Substitutions in a nanobody against a Barstar family protein

The target was a Barstar family protein from Mycobacteriales.

Target sequence: MSALRARLQDTGYVVRDVRAAKMTTVAGVFDEFAAALQFPFYFGENKDAFDECLADLDDFVGLAFGYVVMVRDAELLLAAEPQQRVWFFDAMDCAARVWAARPTPIAFRVVLQGVPARIRQGFSGEDLPTLRLPS

Starting nanobody: QVKLEESGGGLVQAGRSLRLSCAASEHLSSDYRMGWFRQAPGKERESVAVIYLATGSTSYADSVKGRFTISRDNAKKTLYLQMNSLKPEDTAVYYCAALDLDYPLETSWGQGTQVTVSS

Predicted complex (target, then binder):
């Protein structure tokens, strides 16, 4: 995964790490993403505000060919609120579609690190957009 | 792999203009995204302007909007960056980059051209 990070950074992507150990709840997701992606001080810490900030990353972390969120220890993601995992994956997919629909399409991808095959089968049954590029 | 050569950098007074060129070794298909990036001393490389070759659509960093214009010629082998109203904070090495969507982990970079803006 460190080799993947280095290659992505050399391709003009902005790469940010989030720690699933800090994101066992939805509130933790808001905090960790806000820190890693430099959400503005007025971020309202709710799901709608989160979606809006994910659509404005070029204002926060700068223009790029793409954005990649690396989720470390992904088996811990929303472990205290596992029913919210569907929301999280839907939010990541929605962000990817928003960026792909821009006039200058920009990639948004999530990479899950440390997830064993057994744990991935326990997610909501839809594959995450782990590393996808616009067609 | 496409080869990119930047030119047009130099020393210029604040408020003046400069035009950077990036010559590609081959004609780039519509599947490419091209851009200008810059790196100031002690800072990370940042994107300045990006163009999607299929549509000609452009995007700019906020710090350069209204002052810089990315464009390409009809032969599609040369990328330009017109830099107007230059400021000392625009001082950096400027790089041309091309990303082929078929090979998303392989960005071609130019060698860079120095732009120095004196006050």
């Amino acid at each position: 995964m460190s080799a993947l990070r280095a290659r992505l950074q050399d391709t003009g992507y902005v790469v940010r790490d989030v720690r699933a150990a800090k994101m066992t709840t939805v509130a933790g997701v808001f905090d960790e993403f806000a820190a890693a992606l430099q959400f503005p001080f007025y971020f309202g810490e709710n799901k709608d505000a989160f979606d809006e900030c994910l659509a404005d990353l070029d204002d926060f972390v700068g223009l790029a060919f793409g954005y990649v969120v690396m989720v470390r220890d992904a088996e811990l993601l929303l472990a205290a609120e596992p029913q919210q995992r569907v929301w999280f994956f839907d939010a990541m997919d929605c962000a990817a579609r928003v960026w792909a629909a821009r006039p200058t399409p920009i990639a948004f991808r999530v990479v899950l690190q440390g997830v064993p095959a057994r744990i991935r089968q326990g997610f909501s049954g839809e594959d995450l957009p782990t590393l996808r590029l616009p067609s | 792999q496409v080869k990119l050569e930047e030119s047009g950098g130099g020393l210029v007074q604040a408020g003046r203009s400069l035009r950077l060129s990036c010559a590609a070794s081959e004609h780039l298909s519509s599947d490419y995204r091209m851009g200008w990036f810059r790196q100031a001393p002690g800072k990370e490389r940042e994107s300045v302007a990006v163009i999607y070759l299929a549509t000609g659509s452009t995007s700019y960093a906020d710090s350069v909007k209204g002052r810089f214009t990315i464009s390409r010629d009809n032969a599609k082998k040369t990328l330009y960056l017109q830099m107007n109203s230059l400021k000392p904070e625009d001082t950096a090495v400027y790089y041309c980059a091309a990303l082929d969507l078929d090979y998303p982990l392989e960005t071609s970079w130019g060698q860079g051209t120095q732009v120095t803006v004196s006050s």

All structures and binding effects described here came from a predictive model, and none was measured at the bench.

Step 1 applied p.Asp31Asn + p.Tyr103Asn (numbered sequentially along the chain) to the starting nanobody, the first template. Neither Asp31 in CDR1 nor Tyr103 in CDR3 had lasting contact with the target. The pair was predicted to be neutral and was not kept. The asparagines formed no stable contacts either, which probably explained the lack of effect.

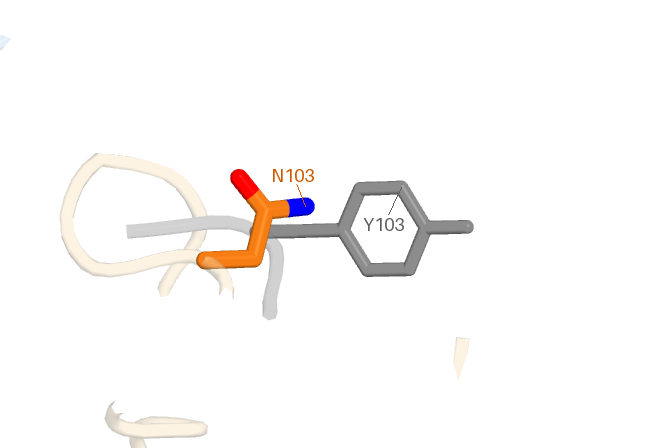
Binder p.Tyr103Asn, with the old side chain gray and the new one orange; target residues, otherwise blue, are too distant to appear. Dashes in these pictures mark polar contacts in a single prediction; some don't hold up in repeat predictions, and the text doesn't count them.

Step 2 was p.Val50Pro + p.Tyr52Ile, both in CDR2. Val50 had rested against target Leu63 and Phe65, and Tyr52 against target Pro105. Computed binding went down sharply. The variant could not be placed reliably, so its contacts were unknown. Proline may have disturbed the strand, or isoleucine may have been a poor substitute for a flat ring against Pro105.

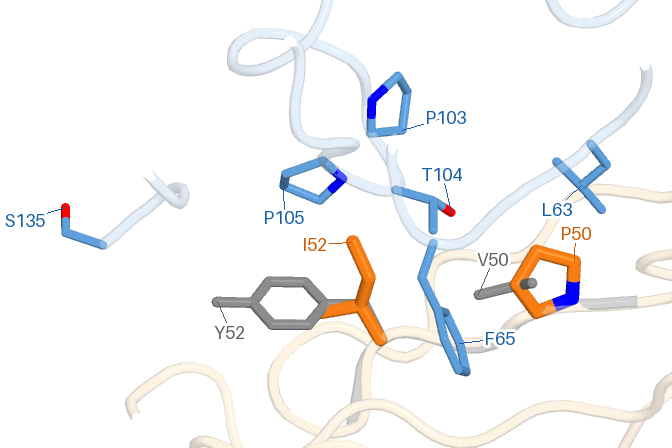
Binder p.Val50Pro + p.Tyr52Ile overlaid on the template's pose, with target Leu63, Phe65 and Pro105.

Step 3 combined p.Asp31Asn + p.Arg33Asn in CDR1. Asp31 had no steady partner, while Arg33 lay against target Phe65 and Pro105 and hydrogen-bonded to the Pro105 backbone. The result was a large predicted gain, and this became the template. Asn33 kept the hydrogen bond and the Phe65 contact. In CDR3, Leu101 now met target Pro105, the Pro104 backbone bonded to target Tyr13, and Leu105 traded target Arg7 and Leu8 for Thr11. The shorter, neutral amide plausibly left room for CDR3 to settle. Step 1 suggested that Asn31 mattered less, though Asn33 was never tested alone.

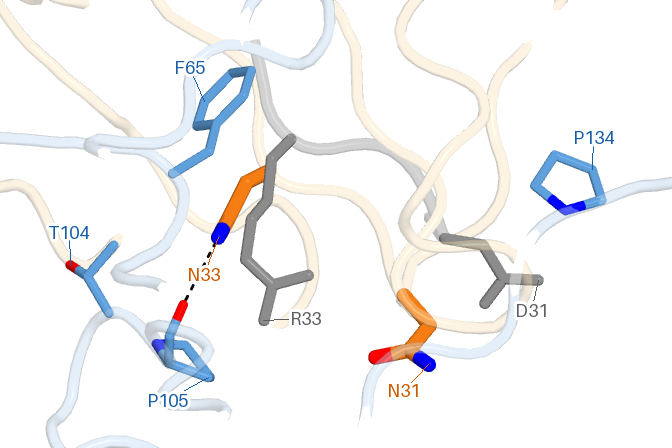
Binder p.Asp31Asn + p.Arg33Asn, with target Phe65, Thr104, Pro105 and Pro134.

Step 4 introduced p.Gly35Pro + p.Tyr52Leu. Gly35 only grazed target Phe65, and Tyr52 in this template covered target Thr104 and Pro105. The variant was much less likely to bind, by the model, and had no dependable binding geometry. Proline might have strained the backbone at the end of CDR1, but the loss of the aromatic ring was also a candidate.

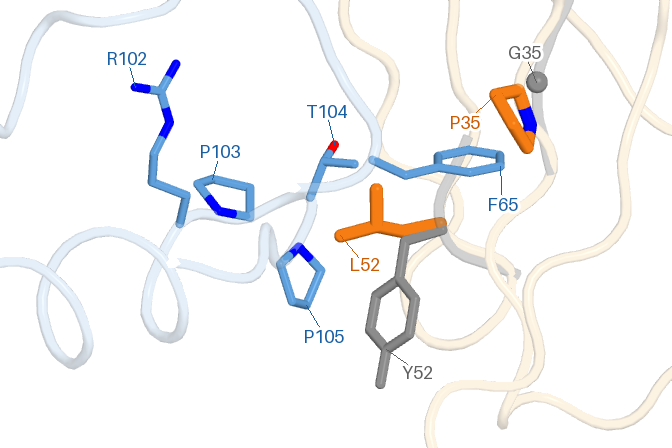
Binder p.Gly35Pro + p.Tyr52Leu overlaid on the template's pose, with target Phe65, Thr104 and Pro105.

Step 5 tried p.Tyr52Lys + p.Ser57Thr. Tyr52 lay on target Thr104 and Pro105, while Ser57, also in CDR2, touched target Pro103 and bonded through its backbone to Thr104. A large predicted loss followed, with no trustworthy placement of the nanobody. A flexible, charged lysine probably suited this proline-rich loop poorly, although threonine's share could not be separated.

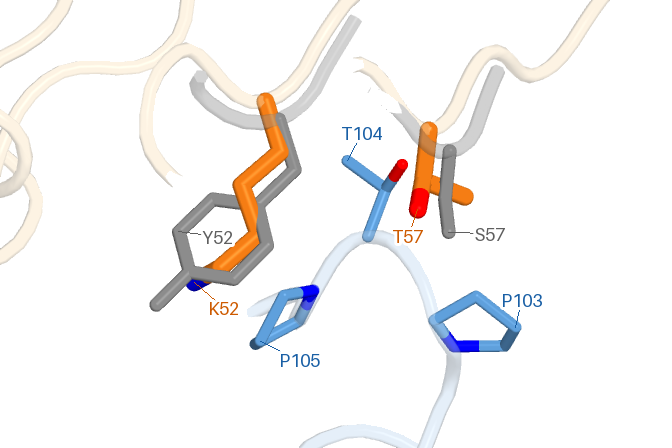
Binder p.Tyr52Lys + p.Ser57Thr, with target Pro103, Thr104 and Pro105.

Step 6 made p.Val50Ala + p.Ser57Pro. Val50 sat among target Leu63, Phe65 and Thr104, and Ser57 beside target Pro103 and Thr104. The pair was predicted to be strongly deleterious. Pro57 preserved serine's contacts, but Ala50 scarcely reached its neighbors. An underfilled hydrophobic patch seemed the likeliest cause, with strain from proline also possible.

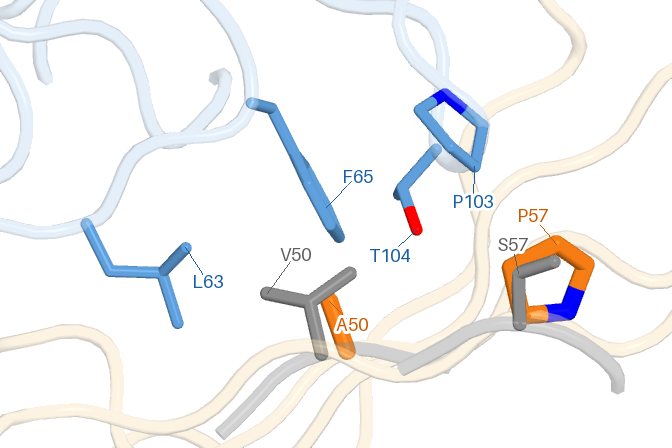
Binder p.Val50Ala + p.Ser57Pro, with target Leu63, Phe65, Pro103 and Thr104.

Step 7 placed p.Glu106Tyr + p.Thr107Lys in CDR3. Glu106 touched target Pro134, while Thr107 contacted target Thr11 and Phe65 and hydrogen-bonded to the Thr11 backbone. Computed binding fell steeply. Tyr106 merely brushed Thr11, Lys107 found no stable partner, and binder Leu105 lost target Thr11 and Leu131. Removing threonine's hydroxyl may have loosened this stretch from the target helix.

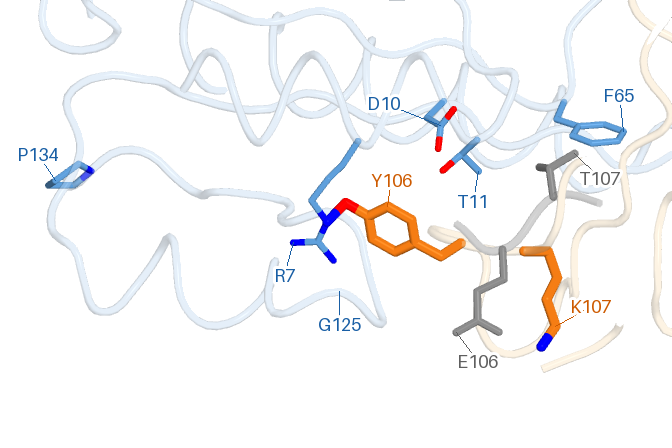
Binder p.Glu106Tyr + p.Thr107Lys, with target residues including Thr11, Phe65 and Pro134.

Step 8 was p.Ser57Tyr + p.Thr107Gly, replacing residues hydrogen-bonded to target Thr104 and Thr11, respectively. It gave a poorer predicted binder. Tyr57 still touched target Pro103, but both bonds were gone. Gly107 hardly reached Thr11, which lost binder Leu105 and gained framework Trp109 as a neighbor. That new packing apparently did not make up for the lost interactions.

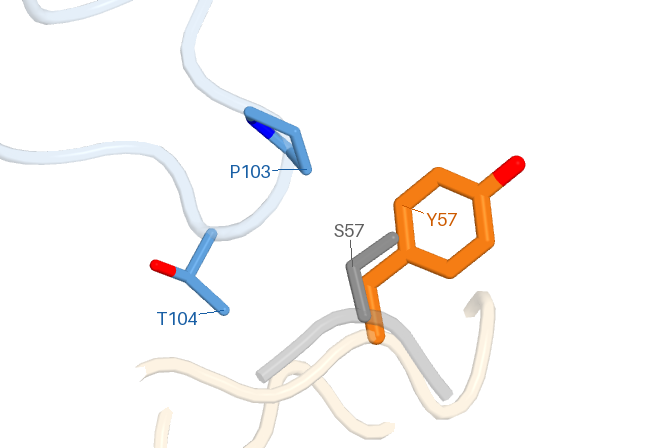
Binder p.Ser57Tyr, with target Pro103 and Thr104.

Step 9 paired p.Asn33Arg + p.Ser57Asp. Asn33 engaged target Phe65 and the Pro105 backbone, and Ser57 target Pro103 and Thr104. The predicted loss was large. Arg33 bonded to the backbones of Phe65 and Pro105 and lay against both, yet binder Leu101 lost Pro105 and Asp57 lacked the Thr104 bond. This fitted the idea that arginine competed with CDR3 for space, though aspartate may have contributed.

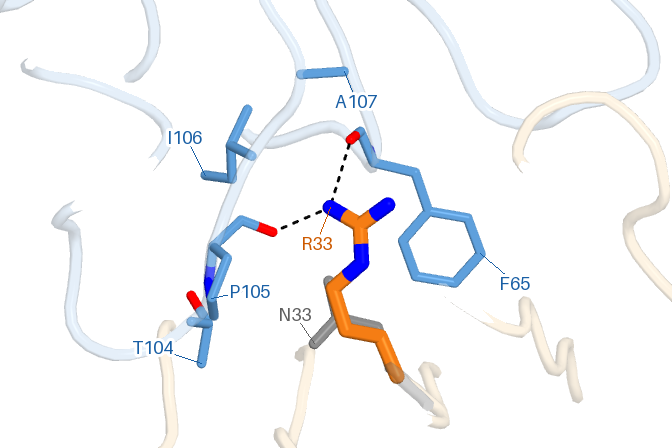
Binder p.Asn33Arg, with target Phe65 and Thr104 through Ala107.

Step 10 tested p.Gly35Val + p.Tyr52Leu. Gly35 lay at the fringe of target Phe65, and Tyr52 over target Thr104 and Pro105. By the model, binding became far less likely, and no convincing complex emerged. The similar result in step 4 pointed to the shared Leu52, but both variants also replaced glycine where there may have been little room.

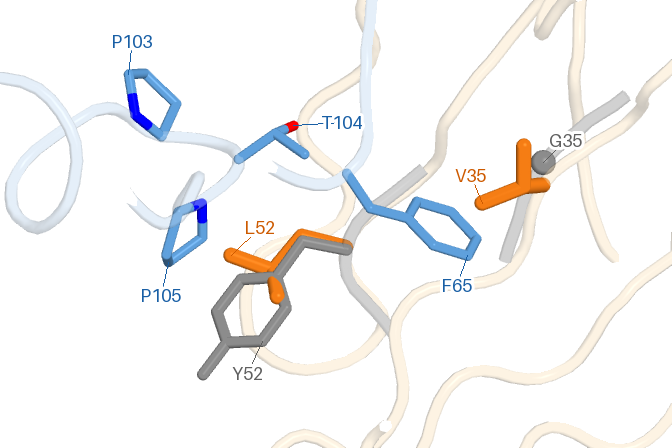
Binder p.Gly35Val + p.Tyr52Leu, with target Phe65, Pro103, Thr104 and Pro105.

Step 11 brought in p.Asn33Ser + p.Ala97Thr. Both Asn33 and Ala97, at the base of CDR3, touched target Phe65, and Asn33 bonded to target Pro105. Computed binding went down a long way. The Phe65 contacts survived, but the bond did not. Binder Leu105 shifted from target Thr11 to Leu8, Trp109 left target Gly12, and Ser59 gained packing against target Thr104. Serine was perhaps too short for the bond, and the bulkier Thr97 may have nudged the interface.

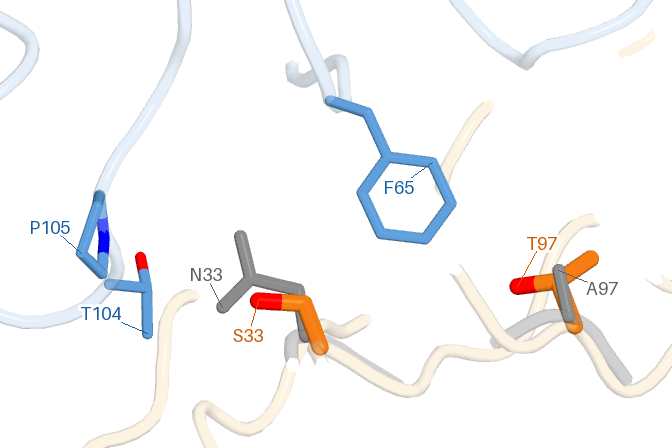
Binder p.Asn33Ser + p.Ala97Thr, with target Phe65, Thr104 and Pro105.

Step 12 was p.Tyr52Ser + p.Glu106Thr. Tyr52 had covered target Thr104 and Pro105, and Glu106 had met target Pro134. This was a much poorer predicted binder. Ser52 retained only Thr104, and Thr106 had no lasting contact. Binder Thr55 gained a bond to the target Pro103 backbone, but Ser59 lost its bond to target Thr104 and Leu101 left target Pro105. Uncovering that proline was a plausible cost.

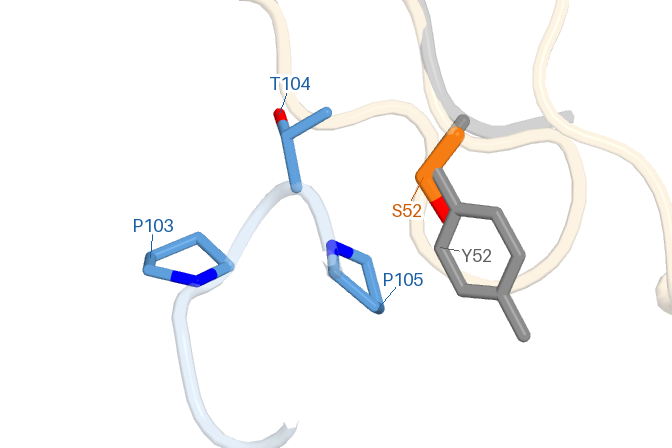
Binder p.Tyr52Ser, with target Pro103, Thr104 and Pro105.

Step 13 applied p.Val50Phe + p.Pro104Met. Val50 contacted target Leu63, Phe65 and Thr104, and the binder's Pro104 backbone bonded to target Tyr13. The combination was predicted to be deleterious. Those interactions persisted, Phe50 added target Ala64, and Met104 added target Ala107. Binder Ser47 also bonded to the target Leu63 backbone, and Ser59 pressed against target Thor104. The contacts did not explain the loss; crowding or a floppier CDR3 remained guesses.

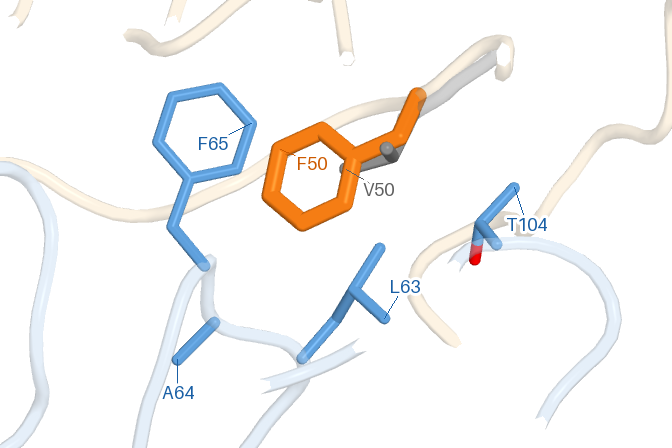
Binder p.Val50Phe, with target Leu63, Ala64, Phe65 and Thr104.

Step 14 combined p.Asn33Thr + p.Tyr52Asp. Both old residues engaged target Pro105, Asn33 by a hydrogen bond and Tyr52 by packing. Computed binding dropped heavily. Thr33 kept target Phe65 but lacked the bond, as serine had. Asp52 still touched target Thr104 and Pro105, and Ser57 gained a bond to target Pro103, but binder Leu101 lost Pro105. Threonine's short reach and a charge beside the nonpolar proline could both have hurt.

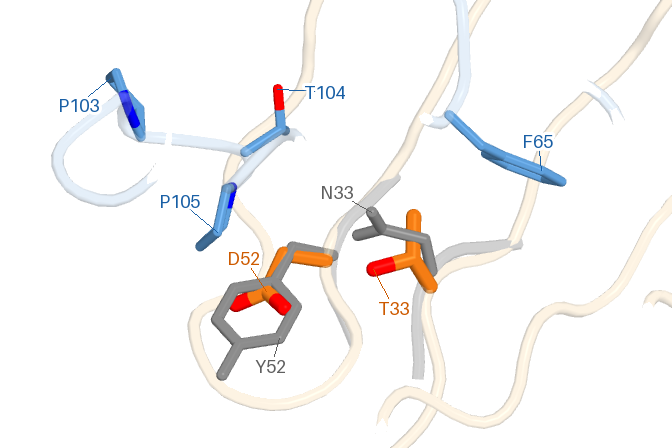
Binder p.Asn33Thr + p.Tyr52Asp, with target Phe65, Pro103, Thr104 and Pro105.

Step 15 tried p.Val50Leu + p.Tyr103Asn. Val50 lay against target Leu63, Phe65 and Thr104, while Tyr103 had no steady partner. Computed binding went up, and the variant became the template. Leu50 kept Leu63 and Phe65 but not Thr104, and Asn103 remained unengaged. Leucine may have fitted the hydrophobic patch more snugly than valine or alanine, without phenylalanine's rigid bulk. It was the likelier contributor, since Asn103 had been part of the neutral pair in step 1.

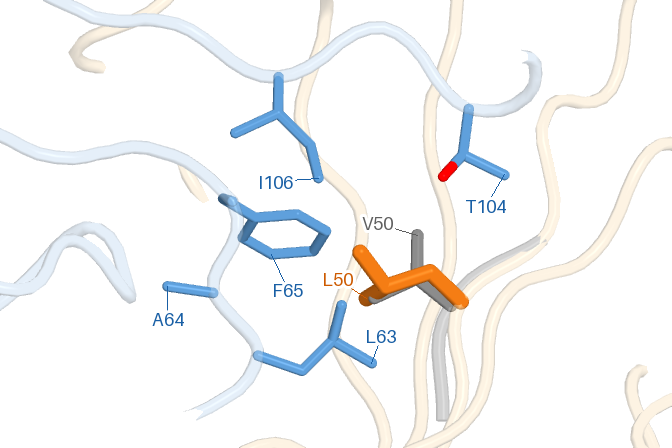
Binder p.Val50Leu, with target Leu63, Ala64, Phe65, Thr104 and Ile106.

Step 16 made p.Leu99Phe + p.Leu105Glu in CDR3. Leu99 touched target Phe65, and Leu105 lay along target Arg7 and Thr11. The outcome was a predicted loss, and the template stood. Phe99 added target Tyr13 and the Ser57 backbone regained a bond to target Thor104, but Glu105 only skimmed target Thr11, Leu131 and Leu133, and framework Phe37 lost target Gly12. Glutamate formed no salt bridge with Arg7, so it probably gave up nonpolar packing for little return.

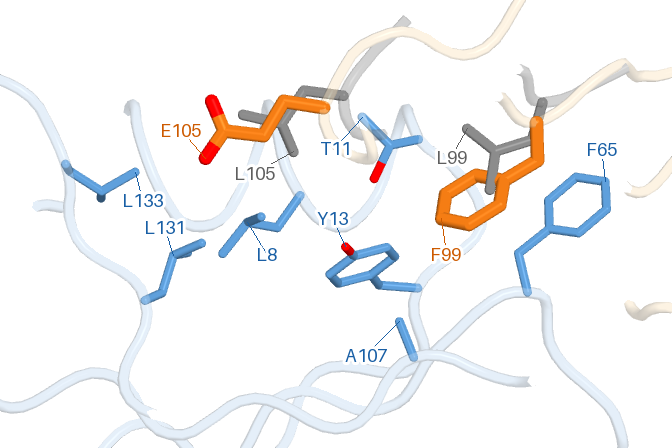
Binder p.Leu99Phe + p.Leu105Glu, with target Thr11, Tyr13, Phe65, Leu131 and Leu133.

The best design came from step 15. It carried p.Asp31Asn + p.Arg33Asn + p.Val50Leu + p.Tyr103Asn and was a far better predicted binder than the start, with a confidently modelled interface.

Final nanobody: QVKLEESGGGLVQAGRSLRLSCAASEHLSSNYNMGWFRQAPGKERESVALIYLATGSTSYADSVKGRFTISRDNAKKTLYLQMNSLKPEDTAVYYCAALDLDNPLETSWGQGTQVTVSS

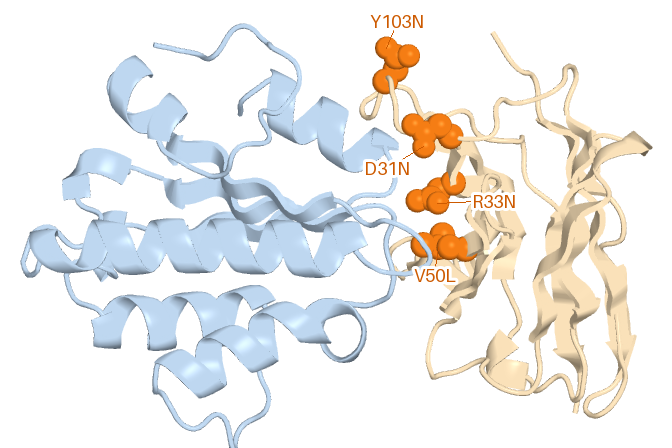
The final complex, with the target pale blue, the binder pale orange and the substituted side chains as orange spheres.

The predictions favored a largely hydrophobic cradle for target Phe65 and Leu63, built from binder Phe37, Leu50, Ala97 and Leu99, with a medium aliphatic side chain at position 50. Around target Pro105, they favored asparagine at binder position 33 to bond to the backbone, with Tyr52 and Leu101 packed against the proline. Along the target's helix and the loop after it, they favored nonpolar Leu105 and hydrogen bonds from binder Thr107, Trp109 and the Pro104 backbone. Binder positions 31 and 103 appeared to matter little.

Because substitutions came in pairs, the warnings were inferences. Every variant that replaced binder Tyr52, Ser57, Gly35 or Thr107 lost computed binding. The predictions also argued against arginine, serine or threonine at 33, alanine, proline or phenylalanine at 50, and glutamate at 105. Side chains that fitted and preserved their neighbors' contacts fared better in the model than those that simply touched more of the target.